# Mutations in a minibinder against a bacterial thioesterase

The target is a bacterial thioesterase.

Target sequence: MARIRIEAPGTIVYETLMDVRIGDINYANHLGNDALLRIAQEARLRLFRDWGYVDELHIDGVGIVVADAAICYLSEAFLGDVLRILVGTADIHRKGLDFIYQVIDDNSGREVARLKTGIVFFDYPARQVALMPESFSAKLGQ

Starting binder sequence: SIQALFGPNYVVIITQNMGVNPHRFIIIIQNEDRYAEFEVDVDDDAEITDMRLVDASPDLTLSDDELAELRREFRPIIREFVR

The two are predicted to dock like this:
Amino acid sequence: MARIRIEAPGTIVYETLMDVRIGDINYANHLGNDALLRIAQEARLRLFRDWGYVDELHIDGVGIVVADAAICYLSEAFLGDVLRILVGTADIHRKGLDFIYQVIDDNSGREVARLKTGIVFFDYPARQVALMPESFSAKLGQ
Amino acid sequence: SIQALFGPNYVVIITQNMGVNPHRFIIIIQNEDRYAEFEVDVDDDAEITDMRLVDASPDLTLSDDELAELRREFRPIIREFVR
């Protein structure tokens, strides 16, 4: 099996800070993989709100589904650390895109993790895949 | 734990079978030397009902205790996908 790598985001579309809290710490006393997915979701939600959307279910008439994820764990983070989350986009197509997340310890600059989430636009009432809304495409073009 | 089996630098890849069976996930763990691929089935409450090692590096052997620990680590990861 070929080694999988997540490239750092080329174009950063959003940046935010988050504290590592006790609920983020796994049994091995460091930031867990599930916590990284929650951090990515929070960063994504903040980006959507910054673009004027209510949440992940209200993107100009449709929502989103996370179809896949990749988590590249690079170094440990601990309770009380401040994380800088850089969000970029990749592989944009008519029905979705990838979000790329670079997670950095804000104090030291040490890279903690990289993530990728495959996003598909979804019409929840119709229970089917949807086209990316034009308003969303316009934000990507900025 | 994943780190105990794969060291400090690893990748976890999670895919939900969106088109056929959304209660089935593929989870791949890999580093530069090793990989393990699992099929994981869940019920409507996102609780794991089955976990199968479907492919792995030739020299990777997982004990029952290691499989139980991976199941514990997979559960919260899967729950982040189902909403």
């Amino acid at each position: 099996m070929a080694r999988i790598r997540i490239e750092a985001p080329g174009t950063i579309v959003y940046e935010t800070l988050m504290d590592v809290r006790i609920g983020d710490i796994n049994y091995a006393n460091h930031l867990g993989n599930d916590a990284l997915l929650r951090i990515a979701q929070e960063a994504r939600l903040r980006l959507f709100r910054d673009w004027g959307y209510v949440d992940e279910l209200h993107i100009d008439g449709v929502g989103i589904v996370v179809a896949d994820a990749a988590i590249c764990y690079l170094s440990e983070a601990f309770l009380g650390d401040v994380l800088r989350i850089l969000v970029g986009t990749a592989d944009i197509h008519r029905k979705g895109l990838d979000f790329i997340y670079q997670v950095i310890d804000d104090n030291s600059g040490r890279e903690v993790a990289r993530l990728k989430t495959g996003i598909v636009f979804f019409d929840y009432p119709a229970r089917q895949v949807a086209l990316m809304p034009e308003s969303f495409s316009a934000k990507l073009g900025q | 734990s994943i780190q105990a089996l794969f060291g400090p630098n690893y990748v976890v890849i999670i895919t939900q079978n969106m088109g056929v069976n959304p209660h089935r996930f593929i989870i791949i763990i890999q580093n530069e030397d090793r990989y393990a691929e699992f099929e994981v089935d869940v019920d409507d409450d996102a609780e794991i009902t089955d976990m199968r090692l479907v492919d792995a590096s030739p020299d990777l052997t997982l004990s029952d205790d290691e499989l139980a620990e991976l199941r514990r680590e997979f559960r919260p990861i899967i729950r982040e996908f189902v909403r």

All structures and binding outcomes here are computational predictions, not experimental measurements.

## Step 1: V12L/R72K

V12L/R72K is predicted to be neutral, so the starting design remains the baseline. In the binder's first strand, L12 keeps the backbone pairing with target I71 and adds contact with target N33 and I71, to no evident advantage. Position 72, in the binder's second helix, has no stable partner either way.

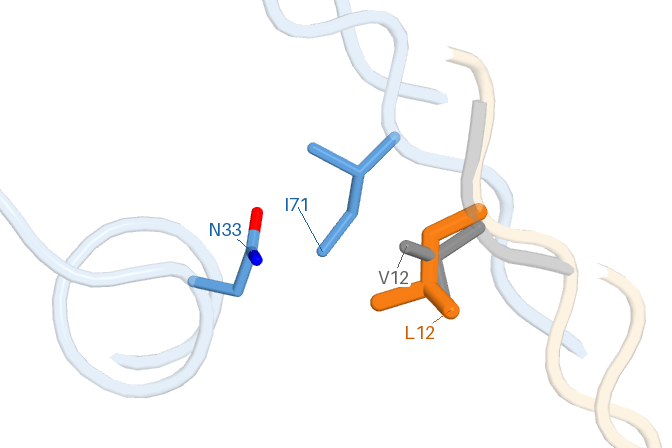
V12L beside target N33 and I71, with the old side chain gray, the new one orange and target residues blue. Only one of the repeated predictions is pictured each time, with dashes for its possible hydrogen bonds; the text counts only contacts that most of the models share.

## Step 2: Q3M/R83Q

Predicted affinity is essentially unchanged by Q3M/R83Q, which is set aside. In the binder's first helix, M3 trades glancing contact with target H30 and E76 for packing against target Y73. At the binder's C-terminus, Q83 only grazes target Q41, where arginine rested against it.

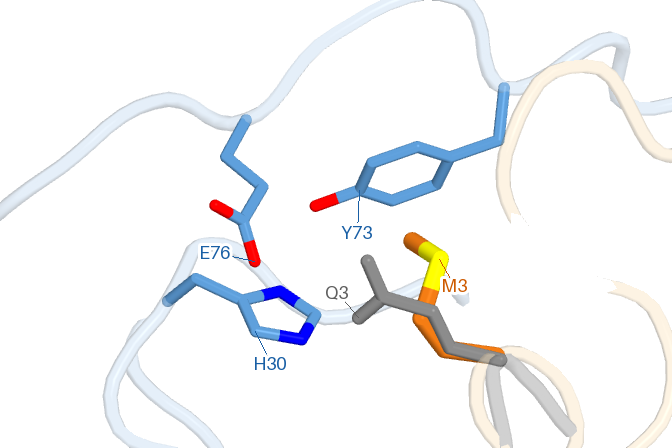
Q3M with target H30, Y73 and E76.

## Step 3: N9D/V12I

N9D/V12I is expected to make little difference, and the baseline stands. Binder loop residue 9 loses its hydrogen bond to the target L74 backbone, while I12 keeps its strand pairing and reaches target N33.

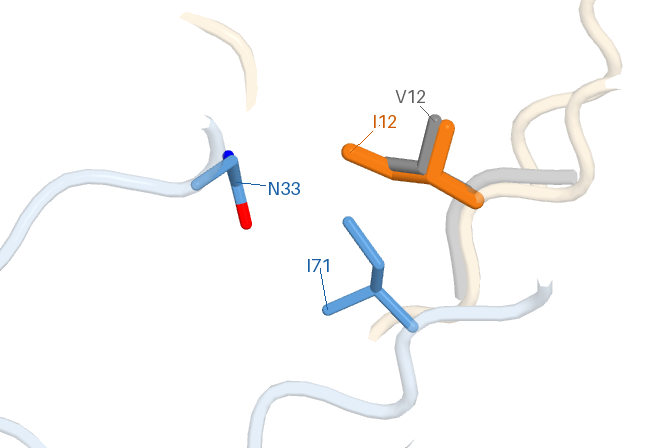
V12I with target N33 and I71.

## Step 4: T15I/E37T

The prediction for T15I/E37T is neutral, and neither mutation is kept. Threonine and isoleucine at binder position 15 both lie against target D68. Position 37, in the binder's third strand, goes from no stable contact to brushing target M1.

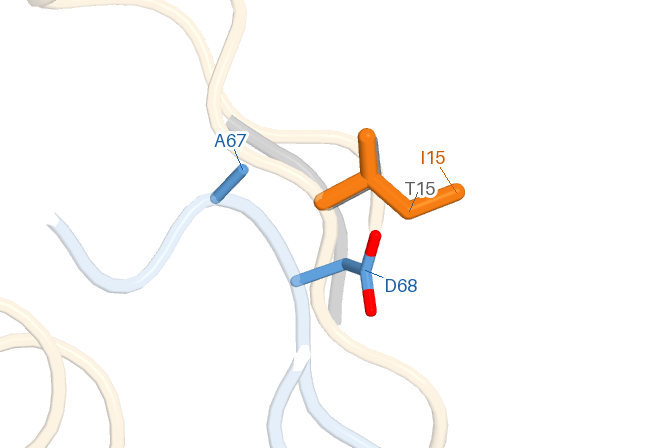
T15I near target A67 and D68.

## Step 5: I14F/E80D

I14F/E80D is predicted to be strongly deleterious and is dropped. Binder F14 retains the backbone bond to target A69 but loses isoleucine's packing there. In the second helix, the shorter D80 gives up close contact with target D34, L37 and R38, including the R38 salt bridge. Either loss could be responsible.

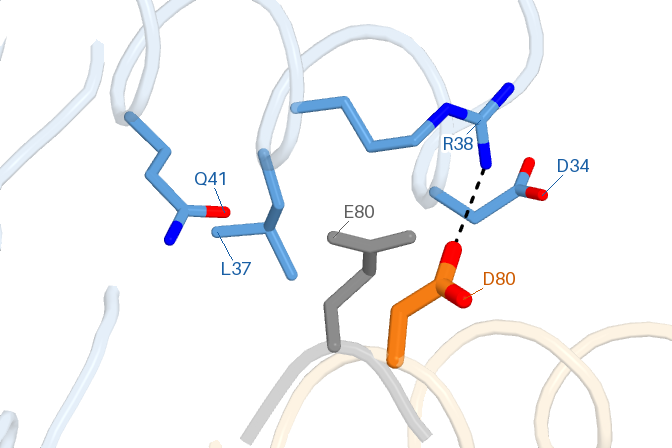
E80D with target D34, L37, R38 and Q41.

## Step 6: Y10H/E80A

Y10H/E80A is expected to help and becomes the baseline. Like tyrosine, H10 in the binder's first strand hydrogen-bonds to target N33 and pairs with target Y73. Binder A80 still sits against target D34 and L37 but loses the R38 salt bridge, which thus appears dispensable. Removing a negative charge beside D34 may be favorable, though neither mutation is tested alone.

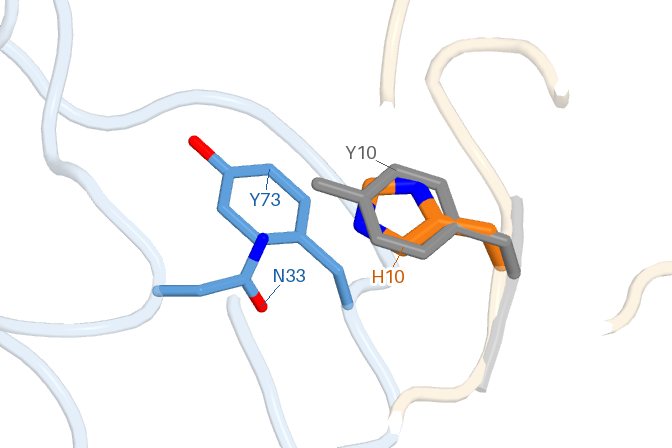
Y10H with target N33 and Y73.

## Step 7: V12D/F81L

With V12D/F81L, predicted affinity is much lower, and the pair is discarded. Binder D12 gains a hydrogen bond to target N33, but its charge may be costly beside nonpolar I71. In the second helix, F81 covers target V66, D68 and A69, whereas L81 meets L37 and V66.

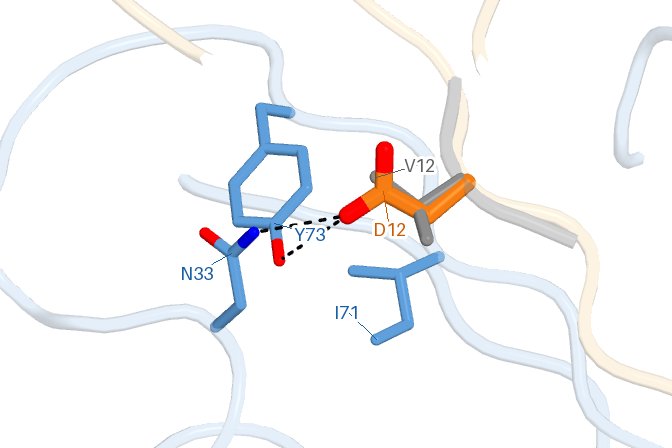
V12D among target N33, I71 and Y73.

## Step 8: Q30I/A80G

Q30I/A80G is expected to hurt considerably and is not kept. In the binder's second strand, I30 holds target I4 but loses R3. Binder G80 has no side chain to meet target D34 and L37, and glycine may also destabilize the helix.

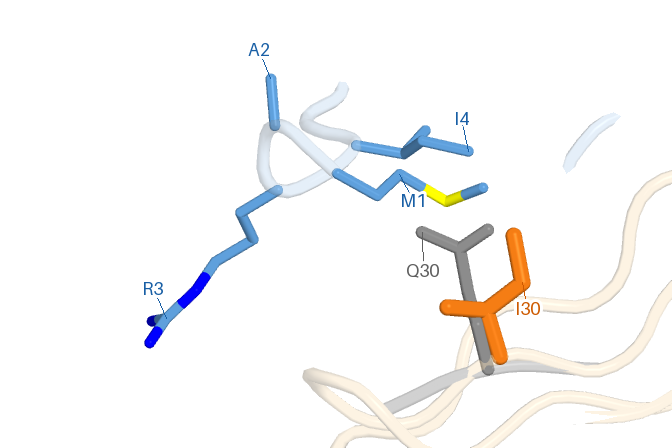
Q30I with target M1, A2, R3 and I4.

## Step 9: H10F/A80E/F81L

Predicted affinity is lower for H10F/A80E/F81L, so the baseline holds. Binder F10 cannot make histidine's hydrogen bond to target N33, and binder L81 loses target D68 and A69. The restored salt bridge from E80 to target R38 apparently does not compensate.

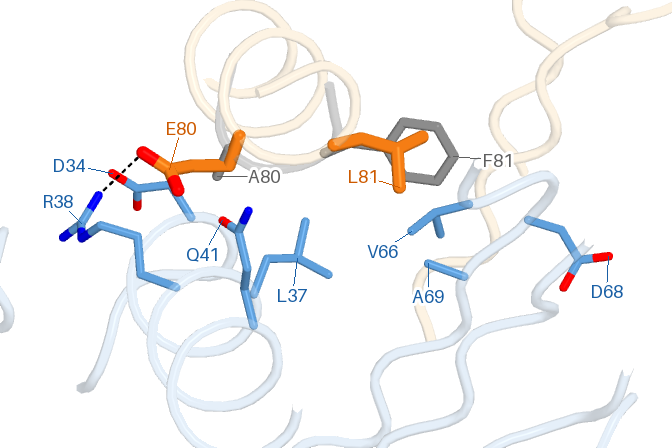
A80E/F81L facing target D34, L37, R38, Q41, V66, D68 and A69.

## Step 10: P8M/N9Q/I77V

P8M/N9Q/I77V is predicted to be beneficial and is carried forward. Previously marginal loop positions now engage: binder M8 lies against target Y73, S75 and E76, and binder Q9 contacts target L74 and hydrogen-bonds to its backbone. In the second helix, V77 meets target N33 and D34 as isoleucine did. The loop is a plausible source of the gain, but its effect is not isolated.

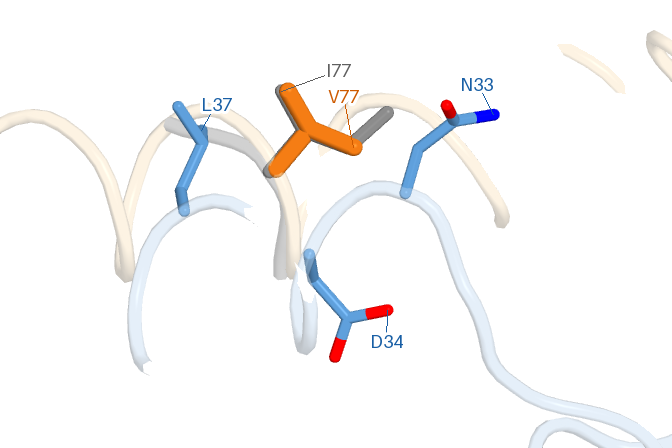
I77V with target N33, D34 and L37.

## Step 11: V11M/E32M

V11M/E32M is expected to hurt and is left out. In the first strand, M11 adds target I4 and I6 to valine's contact with C72. However, binder loop residue 32 loses its salt bridge and packing with target R3, which may outweigh the added nonpolar contact.

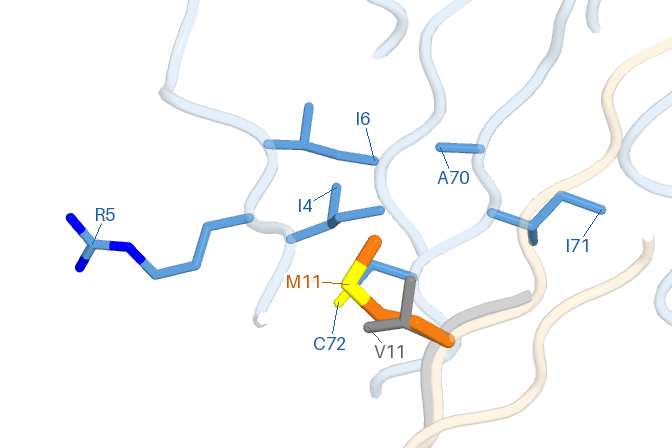
V11M with target I4, R5, I6, A70, I71 and C72.

## Step 12: V11W/V12H

Predicted affinity falls sharply with V11W/V12H, and the baseline stays. Binder W11 keeps target C72 and adds A2, while binder H12 preserves the pairing with target I71. These contacts do not explain the drop.

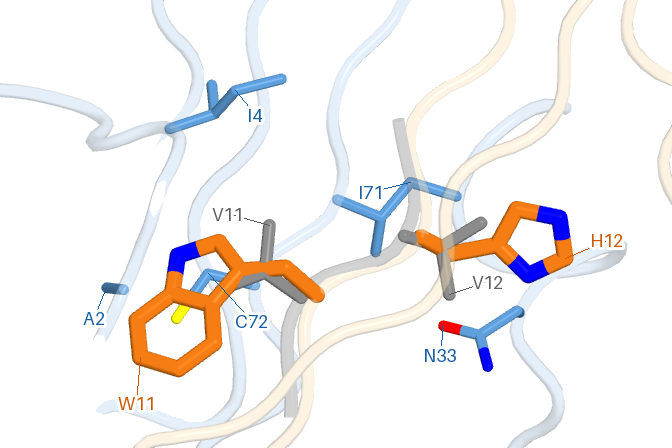
V11W/V12H with target A2, I4, N33, I71 and C72.

## Step 13: I13Y/V77I

Predicted affinity is higher with I13Y/V77I, the new baseline. In the first strand, Y13 keeps target I4, extends to D68 and A70, and hydrogen-bonds to D68. An aromatic ring with a hydroxyl plausibly suits this partly nonpolar, partly acidic patch. Nearby, binder T15 replaces Q16 in bonding to the target A67 backbone. The reversion to I77 keeps the same partners but may also contribute.

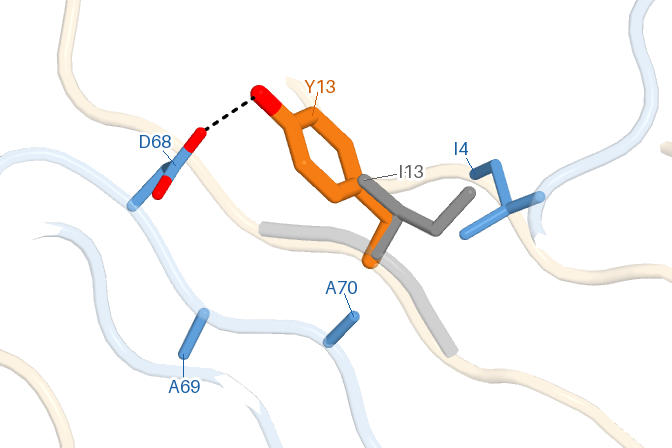
I13Y with target I4, D68, A69 and A70.

## Step 14: F81Y/R83K

F81Y/R83K is predicted to be neutral and is not adopted. Binder Y81 preserves the ring's packing and adds hydrogen bonds to the target backbone at V66, A67 and D68, perhaps only repaying the cost of desolvating its hydroxyl. Binder K83, like arginine in this baseline, just skims target Q41.

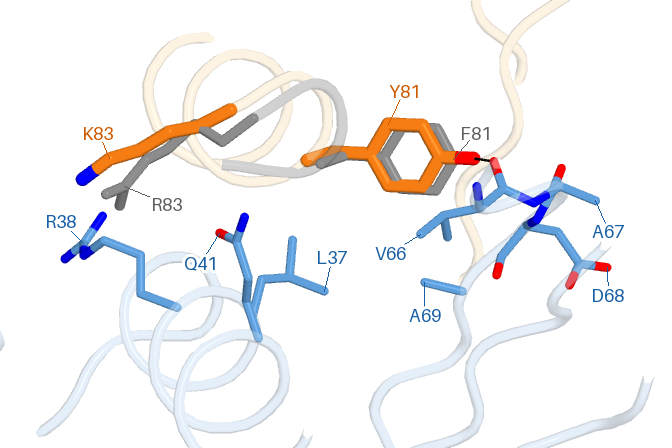
F81Y/R83K with target L37, R38, Q41 and V66 through A69.

## Step 15: H10F/V12P/T15I

H10F/V12P/T15I is expected to hurt badly and is discarded. Binder positions 10 and 12 lose their backbone bonds to target Y73 and I71, and the hydrogen bond to target N33 disappears. Binder I15 pairs with target A69, suggesting a shifted strand. Proline lacks a backbone NH and is a likely, though not isolated, cause.

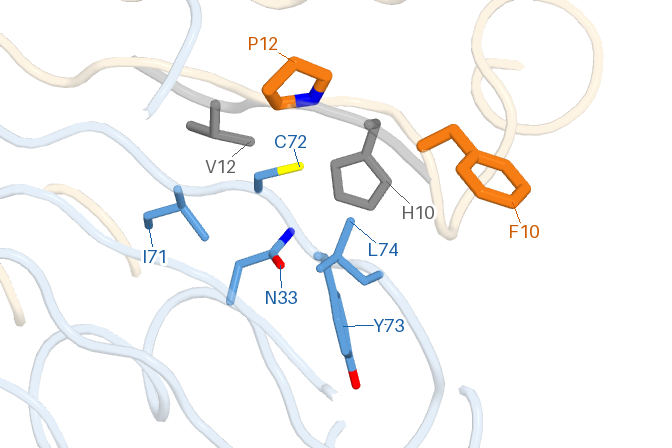
H10F/V12P with target N33 and I71 through L74.

## Step 16: I2L/Q16V

I2L/Q16V leaves predicted affinity about level and is not retained. Both binder positions are peripheral before and after, with residue 2 grazing target N33 and residue 16 grazing target A67.

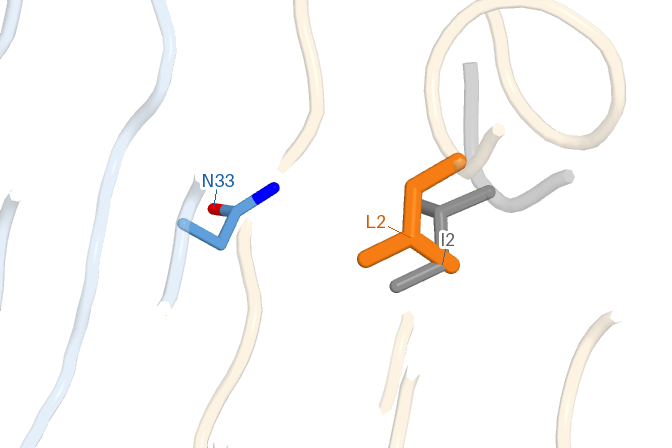
I2L near target N33.

## Step 17: H10W/E73R

The prediction for H10W/E73R is strongly deleterious, so the baseline remains. Binder W10 contacts target N33 without histidine's hydrogen bond, and binder M8 loses target Y73 and S75, possibly displaced by the larger ring. In the binder's second helix, residue 73 makes only faint contact with either charge.

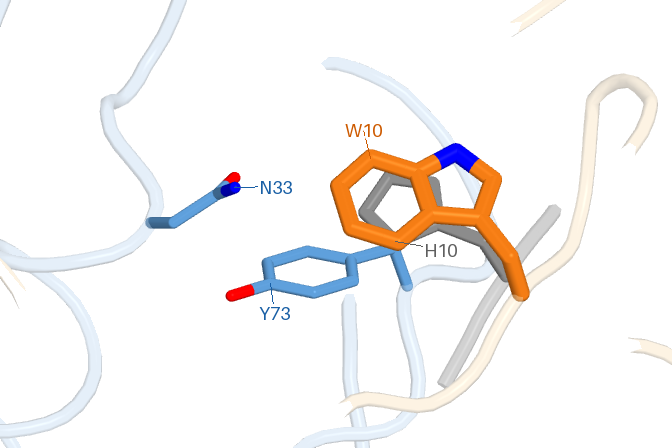
H10W with target N33 and Y73.

## Step 18: Q30F/E73V

Q30F/E73V lowers predicted affinity and is dropped. Binder F30 still lies against target R3 and I4 but lacks glutamine's hydrogen bond to the I4 backbone, which may account for the decline. Binder position 73 loses only a light touch on target Y27.

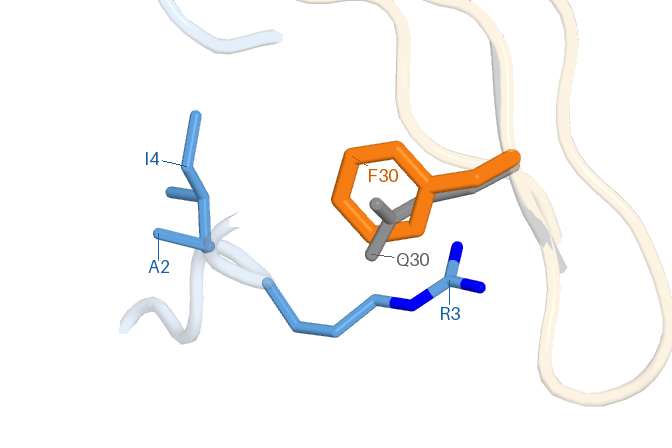
Q30F with target A2, R3 and I4.

## Step 19: V12I/R83Q

V12I/R83Q is expected neither to help nor to hurt, leaving the baseline unchanged. Binder I12 adds contact with target N33, and the Q83 backbone hydrogen-bonds to target Q41, while binder Y13 loses target A70.

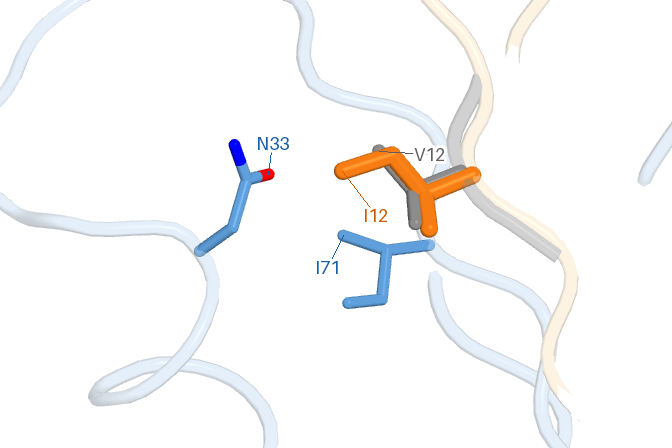
V12I beside target N33 and I71.

## Final design

The best design comes from step 13 and carries P8M/N9Q/Y10H/I13Y/E80A. It is predicted to bind far better than the start, with a confidently modelled interface.

Final binder sequence: SIQALFGMQHVVYITQNMGVNPHRFIIIIQNEDRYAEFEVDVDDDAEITDMRLVDASPDLTLSDDELAELRREFRPIIRAFVR

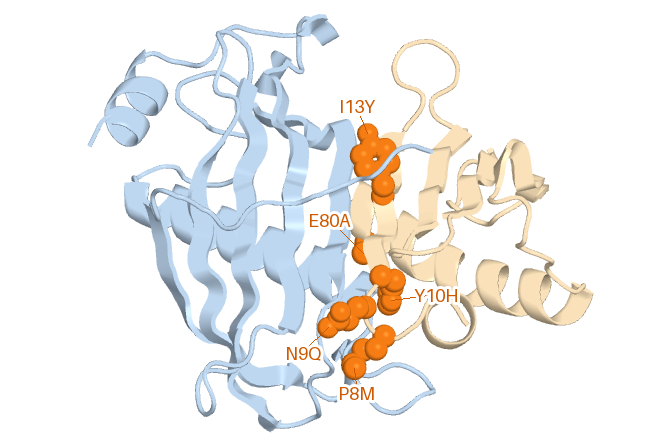
The final complex, with the target pale blue, the binder pale orange and side chains that differ from the start as orange spheres.

## What this target wants from a binder

The predictions favor a binder strand whose residues 10, 12 and 14 pair with target Y73, I71 and A69. Side-chain preferences are inferred, since every step combines mutations. Binder position 10 favors histidine, which hydrogen-bonds to target N33. Position 12 accepts valine, leucine or isoleucine, and position 13 favors a tyrosine reaching target D68. In the preceding binder loop, M8 and Q9 extend the interface over target Y73 through E76.

On the binder's second helix, the predictions favor an aliphatic residue at 77, alanine at 80 against target D34 and L37, and an aromatic ring at 81 over target V66, D68 and A69. Polar Q30 and E32 on the binder suit target R3 and I4.

The predictions argue against proline, aspartate or histidine at binder position 12, phenylalanine or tryptophan at 10, and bulkier residues at 11 or 14. Glycine or aspartate at 80, leucine at 81 and nonpolar residues at 30 or 32 likewise occur only in steps with lower predicted affinity.